The target is an SdrD B-like domain-containing protein from Methanothrix sp.

Target sequence: ALNETVALNETAAEAEQGYTIEGVVFEDLDGNGVMNVNESGLANWTVNLEQSEGVVITSVNTAADGKFVFLNQLPGVYTIKEVLQAGWTLISPVDGKFTVEVINESVTHLEFANNQS

Starting minibinder sequence: SNLSEEEREEKEEILKMLLRLFGRDATMLAHKGITDPEVIEALIEFYAAIARALGVPEEMIEKFREAARSAAEETIRVVAERERRRQ

Computed backbone of the complex, before any changes:
Amino acid sequence: ALNETVALNETAAEAEQGYTIEGVVFEDLDGNGVMNVNESGLANWTVNLEQSEGVVITSVNTAADGKFVFLNQLPGVYTIKEVLQAGWTLISPVDGKFTVEVINESVTHLEFANNQS
Amino acid sequence: SNLSEEEREEKEEILKMLLRLFGRDATMLAHKGITDPEVIEALIEFYAAIARALGVPEEMIEKFREAARSAAEETIRVVAERERRRQ
Repeated sequence: ALNETVALNETAAEAEQGYTIEGVVFEDLDGNGVMNVNESGLANWTVNLEQSEGVVITSVNTAADGKFVFLNQLPGVYTIKEVLQAGWTLISPVDGKFTVEVINESVTHLEFANNQS
Repeated sequence: SNLSEEEREEKEEILKMLLRLFGRDATMLAHKGITDPEVIEALIEFYAAIARALGVPEEMIEKFREAARSAAEETIRVVAERERRRQ
């Protein structure tokens, strides 16, 4: 009985949290657009979440390992853009953005590849 | 000005909330095949009326309308592309 009550509360809490959009900003040393085991995340990069291109609804800065996360997102279509830092070249994705659809699951593994100019 | 910096920030947060809700509604409608321009505009005006009732200035509401239209166009395109890939 107690275990059943705890399980129901956990399910309700998960439903109220919404969905997560997450990824990484990293230095792409060989320019191939793929994060290798020897490539480092880029800390303190701004990543924007936009409901319509150009309309930023929230921003985050990447963690020490280059990871970013947007918690508690409603279903919808979103654009995620990195803010390229001075002295860096955008490698991947080509236009520096991902357009994603959040419907019934979180979006993971969004990777922004960059190289120093 | 008529709005303090704090009041303008509050109204901007209201509009961001309304845009998120609109985006959800537009996405759900698109997945049901409901993409008629008249329906989309009616939904935009529904949220615009809420914003006006909450004291958002008309100039900010017009920017909201532009953002909502752009979001709907993007949503319809993305949903259509996803359905094509499933076929």

All structures and binding outcomes here are computed predictions, with no experimental measurements behind them.

The first round tests L19K+E74R+R82M. In the starting binder, Leu19 rests against target Gln51, Glu74 grazes Val77, Thr79 and Thr99, and Arg82 forms a salt bridge with Glu101. With these replacements, predicted affinity falls sharply. No reliable complex emerges, perhaps because a nonpolar contact and a charge pair are removed together.

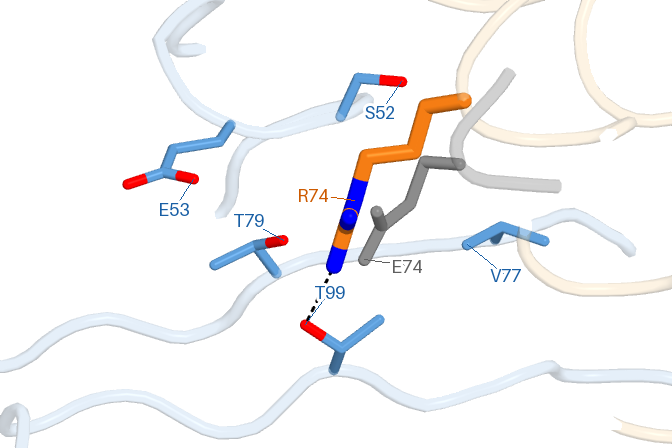
E74R near target Ser52, Glu53, Val77, Thr79 and Thr99, with the old side chain gray, the new one orange and target residues blue. Each close-up shows one of several predicted models, with close polar atoms joined by dashes; the discussion ignores those that don't recur across predictions.

L19I+R20N+R24I alters the first helix, where Leu19 meets target Gln51, Arg20 lies against Ile57 and hydrogen-bonds to Gln73, and Arg24 covers Pro75. Against the parent sequence, its predicted binding is judged far worse. The binder cannot be placed reliably; the shorter side chains may not span the gaps the arginines bridged.

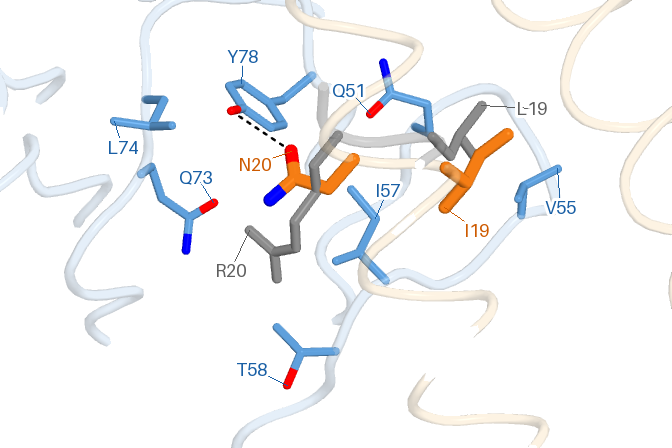
R20N and L19I near target Gln51, Ile57 and Gln73.

L19N+R20I changes the same neighbors of target Gln51, Ile57 and Gln73 but keeps binder Arg24. The target is expected to find this a much looser partner. The binding mode is again uncertain, and isoleucine could not supply the side-chain hydrogen bond to Gln73.

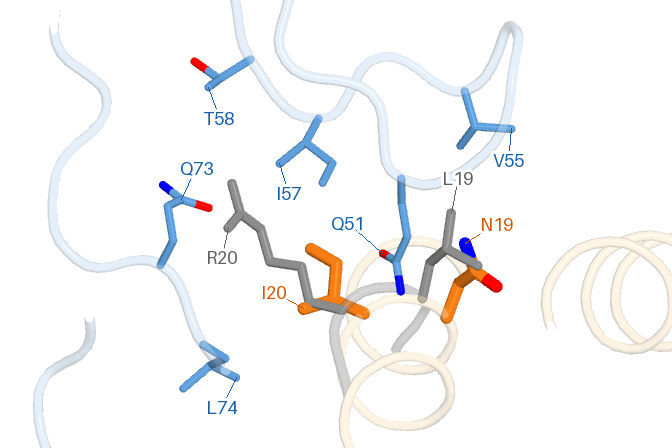
R20I and L19N near target Gln51, Ile57 and Gln73.

In G23K+T75W+V78R, the original Gly23 skims target Gln51, Pro75 and Gly76, while Thr75 and Val78 on the third helix touch Val77. The combination greatly hurts computed binding. No dependable complex forms, plausibly because every replacement adds bulk where the surfaces are already close.

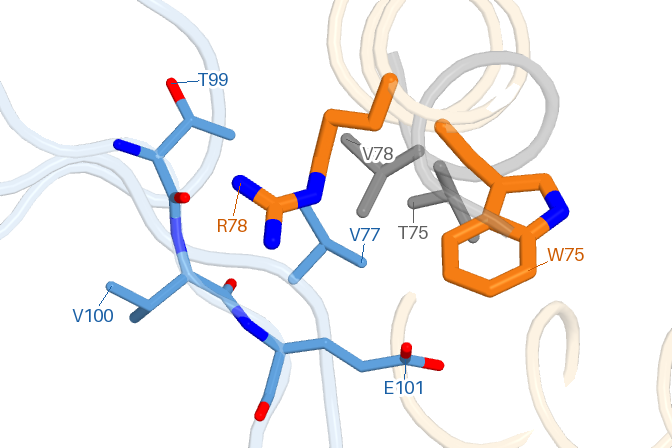
T75W and V78R, with the variant laid onto the earlier design's pose, near target Val77, Thr99 and Glu101.

L21Y+T27L replaces a leucine that brushes target Leu74 and a threonine resting on Gly76. With both included, the binder is predicted to outbind the parent sequence, and it becomes the new parent. Tyr21 settles against target Leu74, and Leu27 covers Pro75, Gly76 and Glu101. Binder Val78 also reaches Glu101, while Ala67 leaves target Val55. Broader nonpolar coverage may explain the gain.

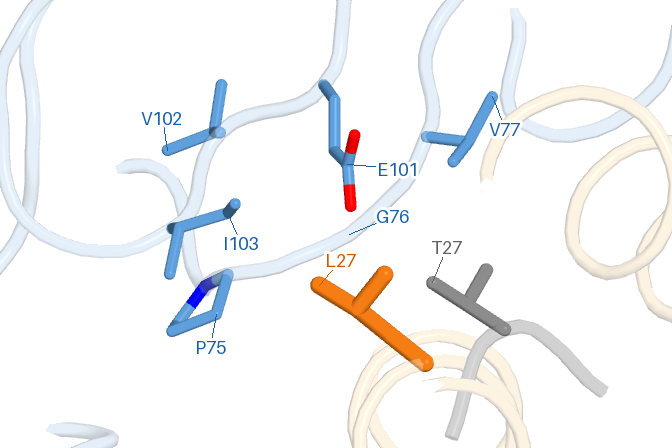
T27L near target Pro75, Gly76 and Glu101.

R20D+G23A+L27G affects Arg20's contacts with target Ile57 and Gln73, Gly23's close approach to Gly76, and Leu27's cover of Pro75. Predicted affinity drops steeply. With no trustworthy complex to inspect, lost packing and crowding at binder position 23 both remain possible causes.

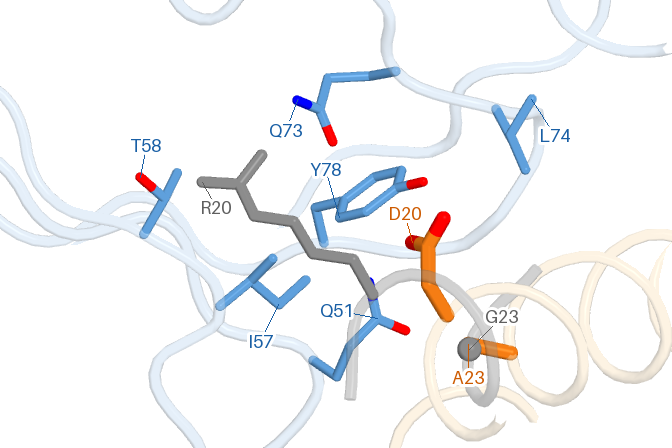
R20D and G23A near target Gln51, Ile57 and Gln73.

E74L+E83K+R86E changes a glutamate at the fringe of target Val77 and Thr99, plus two residues without steady target contact. Its computed binding is judged better, and the replacements are carried forward. Binder Leu74 now sits against Val77 and Thr99, whose methyl groups probably suit leucine better than a carboxylate. Lys83 and Glu86 stay off the interface, although their contribution is not separated.

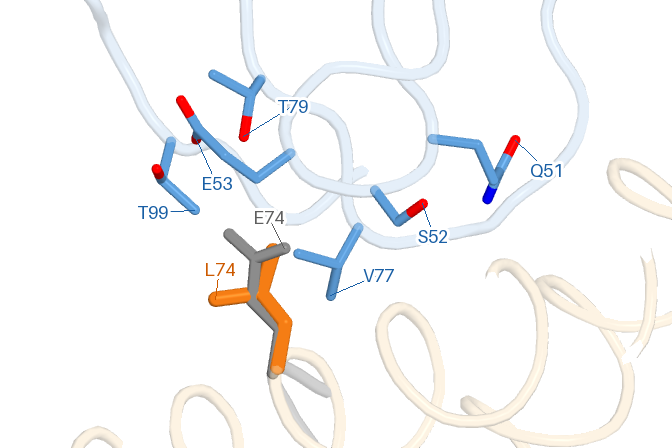
E74L near target Val77, Thr79 and Thr99.

Before K16N+A67E+R82F, Lys16 touches target Ile57, the Ala67 backbone hydrogen-bonds to Ser52, and Arg82 pairs with Glu101. The target is predicted to find the variant a looser partner. Asn16 keeps the Ile57 contact and Glu67 meets Val55 instead of bonding to Ser52, but Phe82 only grazes Glu101. The missing salt bridge is a likely cost.

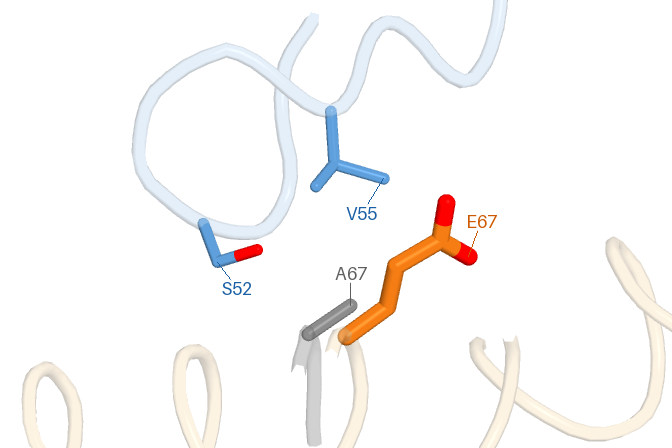
A67E near target Ser52 and Val55.

R20L+Y21L+G23D replaces the binder's partners for target Ile57, Gln73 and Leu74, along with the glycine beside Gly76. This severely hurts predicted binding. No reliable complex results; aspartate may be hard to accommodate in so tight a space, and Leu20 lacks a polar tip.

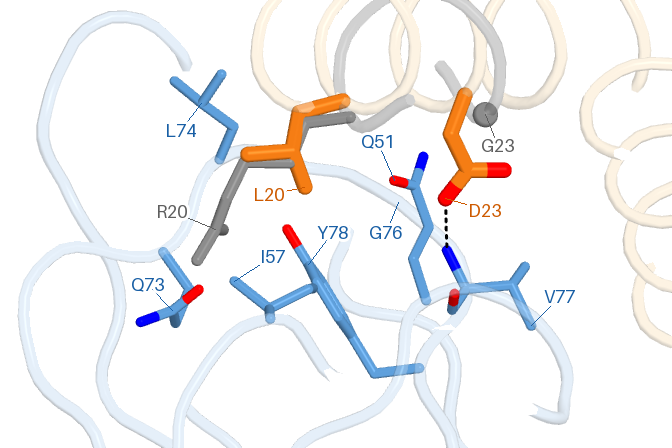
R20L and G23D near target Gln73, Leu74 and Gly76.

For H31T+S70D+A71N, the original His31 hydrogen-bonds to target Glu101, Ser70 skims Ser52 and Glu53, and Ala71 touches Gln51. The variant is expected to outbind the parent sequence and succeeds it. Thr31 leaves the interface and the Ala67 bond to Ser52 disappears, but Asp70 hydrogen-bonds to Ser52 and the Glu53 backbone, and Asn71 to the backbones of Gln51 and Val77. Binder Lys16 also bonds to the target's Val56 backbone, and the Arg20 backbone to Gln51. Short polar side chains appear well matched to the exposed backbone here.

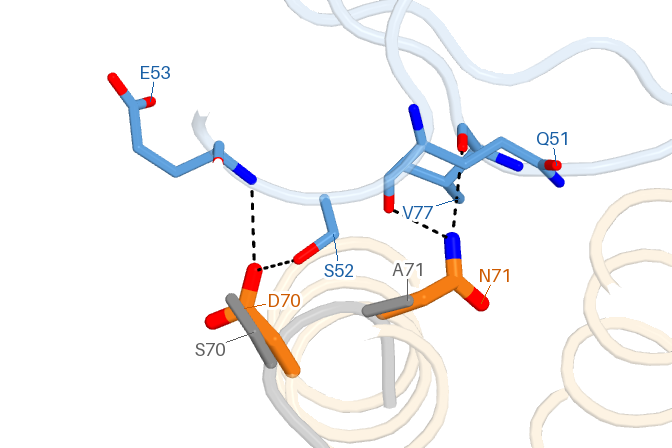
A71N and S70D near target Gln51, Ser52, Glu53 and Val77.

R20Q+E59D+E66K changes the arginine engaging target Gln51, Ile57 and Gln73, plus two glutamates away from the interface. Predicted affinity holds steady, so the parent is retained. Gln20 preserves those contacts and adds a hydrogen bond to target Tyr78, while binder Asp70 loses its bond to Ser52. Position 20 seems to need reach and a polar tip more than charge.

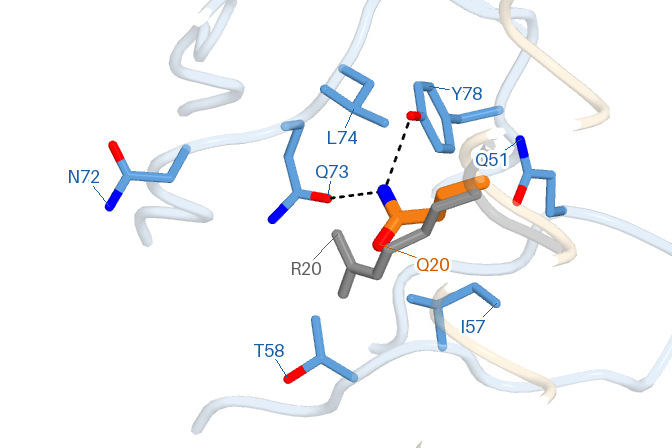
R20Q near target Gln51, Ile57, Gln73 and Tyr78.

In K16M+G23E+L27M, the outgoing Lys16 engages target Val56 and Ile57, Gly23 lies near Gly76, and Leu27 covers Pro75, Gly76 and Glu101. Modelled binding is judged far worse. As with the earlier Gly23 replacements, no dependable complex appears, suggesting a lack of room, although that position is never changed alone.

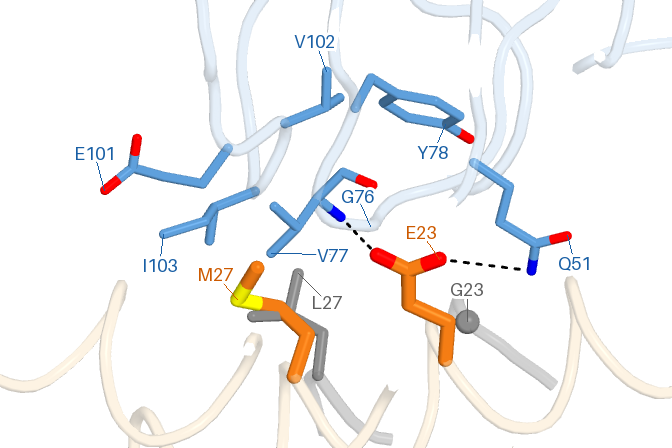
L27M and G23E near target Gln51, Gly76 and Glu101.

Y21L+L27T restores the starting residues at the contacts with target Leu74 and with Pro75, Gly76 and Glu101. The target is expected to find this an essentially unchanged partner, and the parent stays. Leu21 only brushes Leu74, Thr27 keeps just Gly76, and binder Asn71 loses its bond to Val77. The contacts do not explain this tolerance; the intervening replacements may have made the larger pair less important.

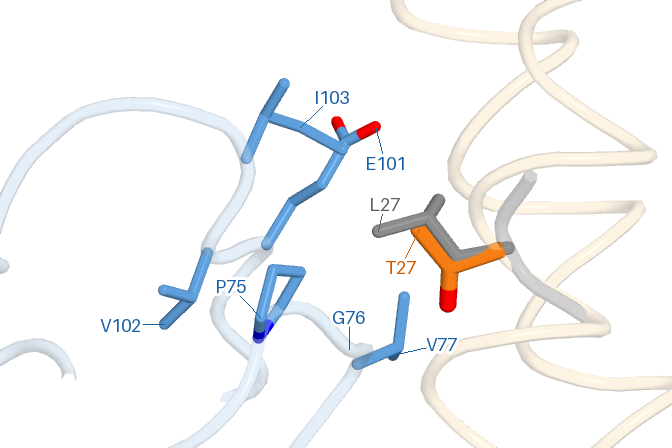
L27T near target Pro75, Gly76 and Glu101.

L19N+V78T puts polar groups where Leu19 meets target Gln51 and Val78 meets Val77 and Glu101. This hurts predicted binding. Thr78 keeps its contacts, but Asn19 scarcely reaches Gln51, and hydrogen bonds from binder Lys16, Arg20 and Asp70 to Val56, Gln51 and Ser52, respectively, disappear. Leu19 may help seat this polar network.

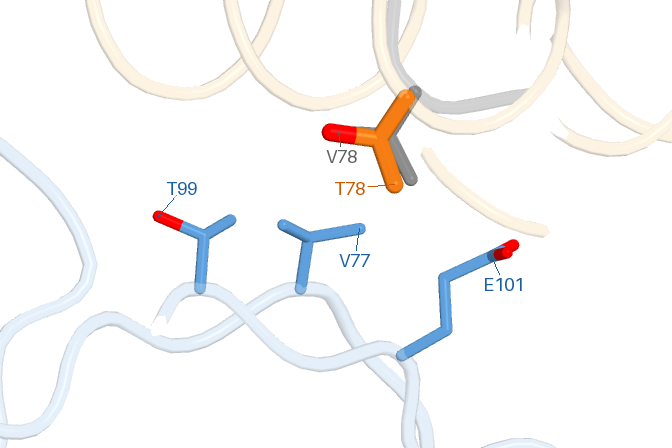
V78T near target Val77, Thr99 and Glu101.

K11M+A67G+V79F involves peripheral residues: Lys11 has no steady contact, Ala67 skims target Ser52 and Val55, and Val79 grazes Glu101. The variant is predicted to underperform the parent sequence. The new residues make glancing contacts at most. Binder Leu27 gains target Ile103, but Asp70 loses its Ser52 bond and Val78 leaves Val77, possibly because glycine loosens the third helix or phenylalanine shifts it.

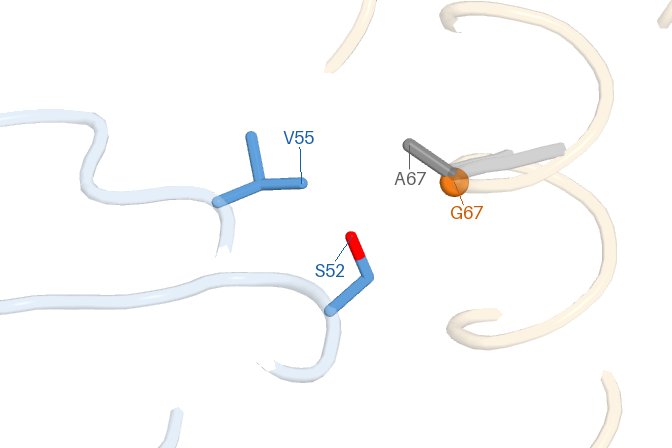
A67G near target Ser52 and Val55.

K16I+N71K replaces backbone-binding residues: Lys16 bonds to target Val56 and touches Ile57, while Asn71 bonds to Gln51 and Val77. Computed affinity falls sharply. Lys71 keeps those bonds and engages Gln51 further, but Ile16 only grazes Gln51 and Ile57. The Arg20–Gln51 and Asp70–Ser52 bonds from binder to target vanish, so the longer lysine may be displacing its neighbors.

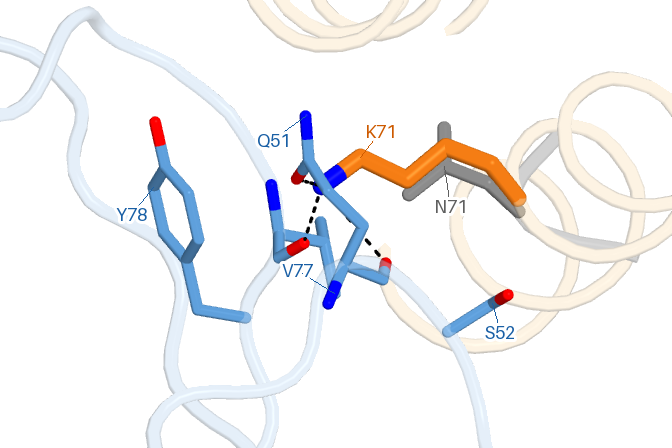
N71K near target Gln51, Ser52 and Val77.

D36E+F46K+A68Q changes residues in a loop, the second helix and the third helix, none in steady contact with the target. Its predicted binding is judged better, and it becomes the parent sequence. The new residues also stay off the interface, and binder Asn71 loses its bond to target Val77. The contacts do not account for the gain, which might arise within the binder's own fold.

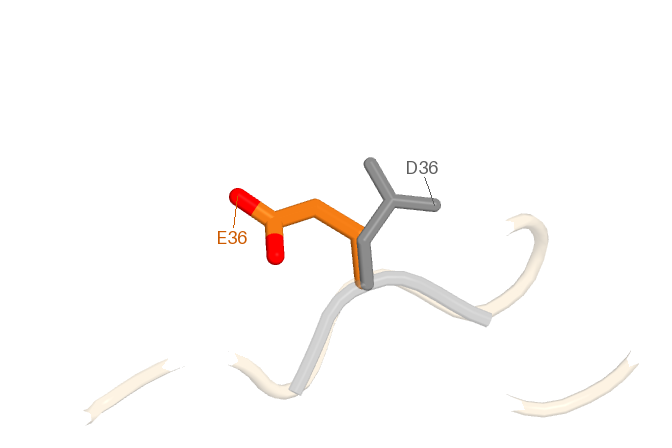
D36E, with no target residue close enough to be drawn.

K16V+L27V shortens the lysine engaging target Val56 and Ile57 and the leucine over Pro75 and Gly76. The target is predicted to find this an equally tight partner, and the parent is kept. Val16 retains Ile57 without the Val56 bond, and Val27 retains its contacts and adds Ile103, while the binder's Arg20 backbone releases Gln51. The extra packing may offset the lost bonds.

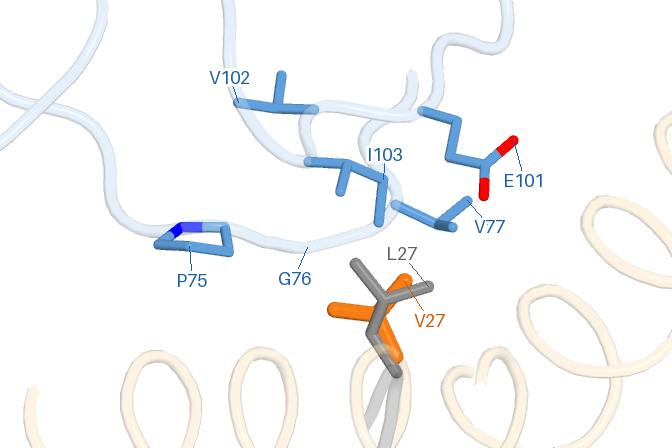
L27V near target Pro75, Gly76 and Ile103.

L19Y+R20W places aromatic rings where Leu19 touches target Gln51 and Arg20 engages Gln51, Ile57 and Gln73. This badly hurts modelled binding. Tyr19 contacts Gln51 and Val55, and Trp20 bonds to Gln73 and meets Leu74 but leaves Ile57. Despite added contacts from Leu27 and Asn71, binder Asp70 loses its hold on Ser52 and Glu53, suggesting that the rings push the binder out of position.

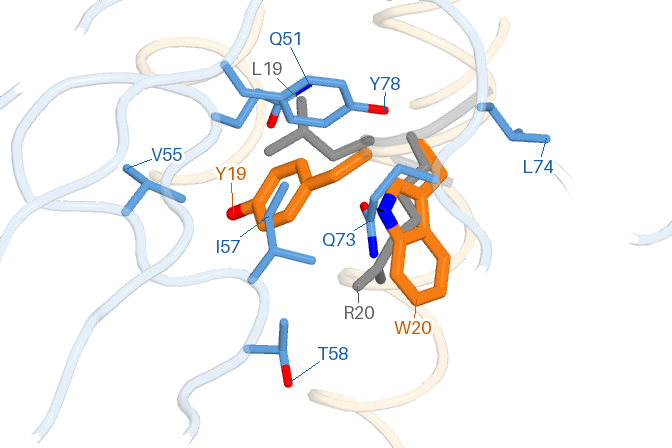
R20W and L19Y near target Gln51, Val55, Ile57, Gln73 and Leu74.

The best design overall carries L21Y+T27L, E74L+E83K+R86E, H31T+S70D+A71N and D36E+F46K+A68Q. It is predicted to bind far better than the starting design, with a confidently modelled interface.

Final sequence: SNLSEEEREEKEEILKMLLRYFGRDALMLATKGITEPEVIEALIEKYAAIARALGVPEEMIEKFREAQRDNAELTIRVVAERKRREQ

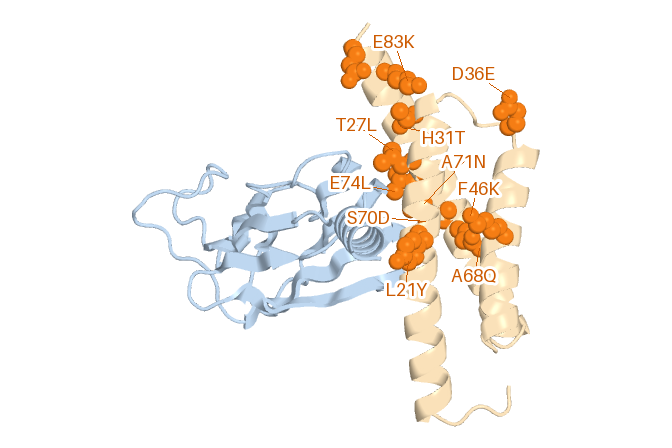
The whole final complex, with the target pale blue, the binder pale orange and side chains that differ from the start as orange spheres.

The predictions favor a binder that engages this target through its first and third helices, although grouped replacements leave individual contributions uncertain. On the first helix, they favor Leu19 against target Gln51, a long polar residue such as arginine or glutamine at position 20 for Ile57 and Gln73, and glycine at 23, with Arg24 retained over Pro75. Binder positions 16, 21 and 27 are more forgiving, accepting lysine or valine, tyrosine or leucine, and leucine, valine or threonine, respectively.

On the third helix, the predictions favor short polar Asp70 and Asn71 for the target's Gln51–Glu53 stretch, nonpolar Leu74 and Val78 with Thr75 around target Val77, and Arg82 paired with Glu101. They disfavor any side chain at binder position 23, short or purely nonpolar residues at 20, added bulk at 19, 20, 71, 75 or 78, and loss of the salt bridge. Extra contacts bring no predicted benefit when they pull Asp70 away from target Ser52.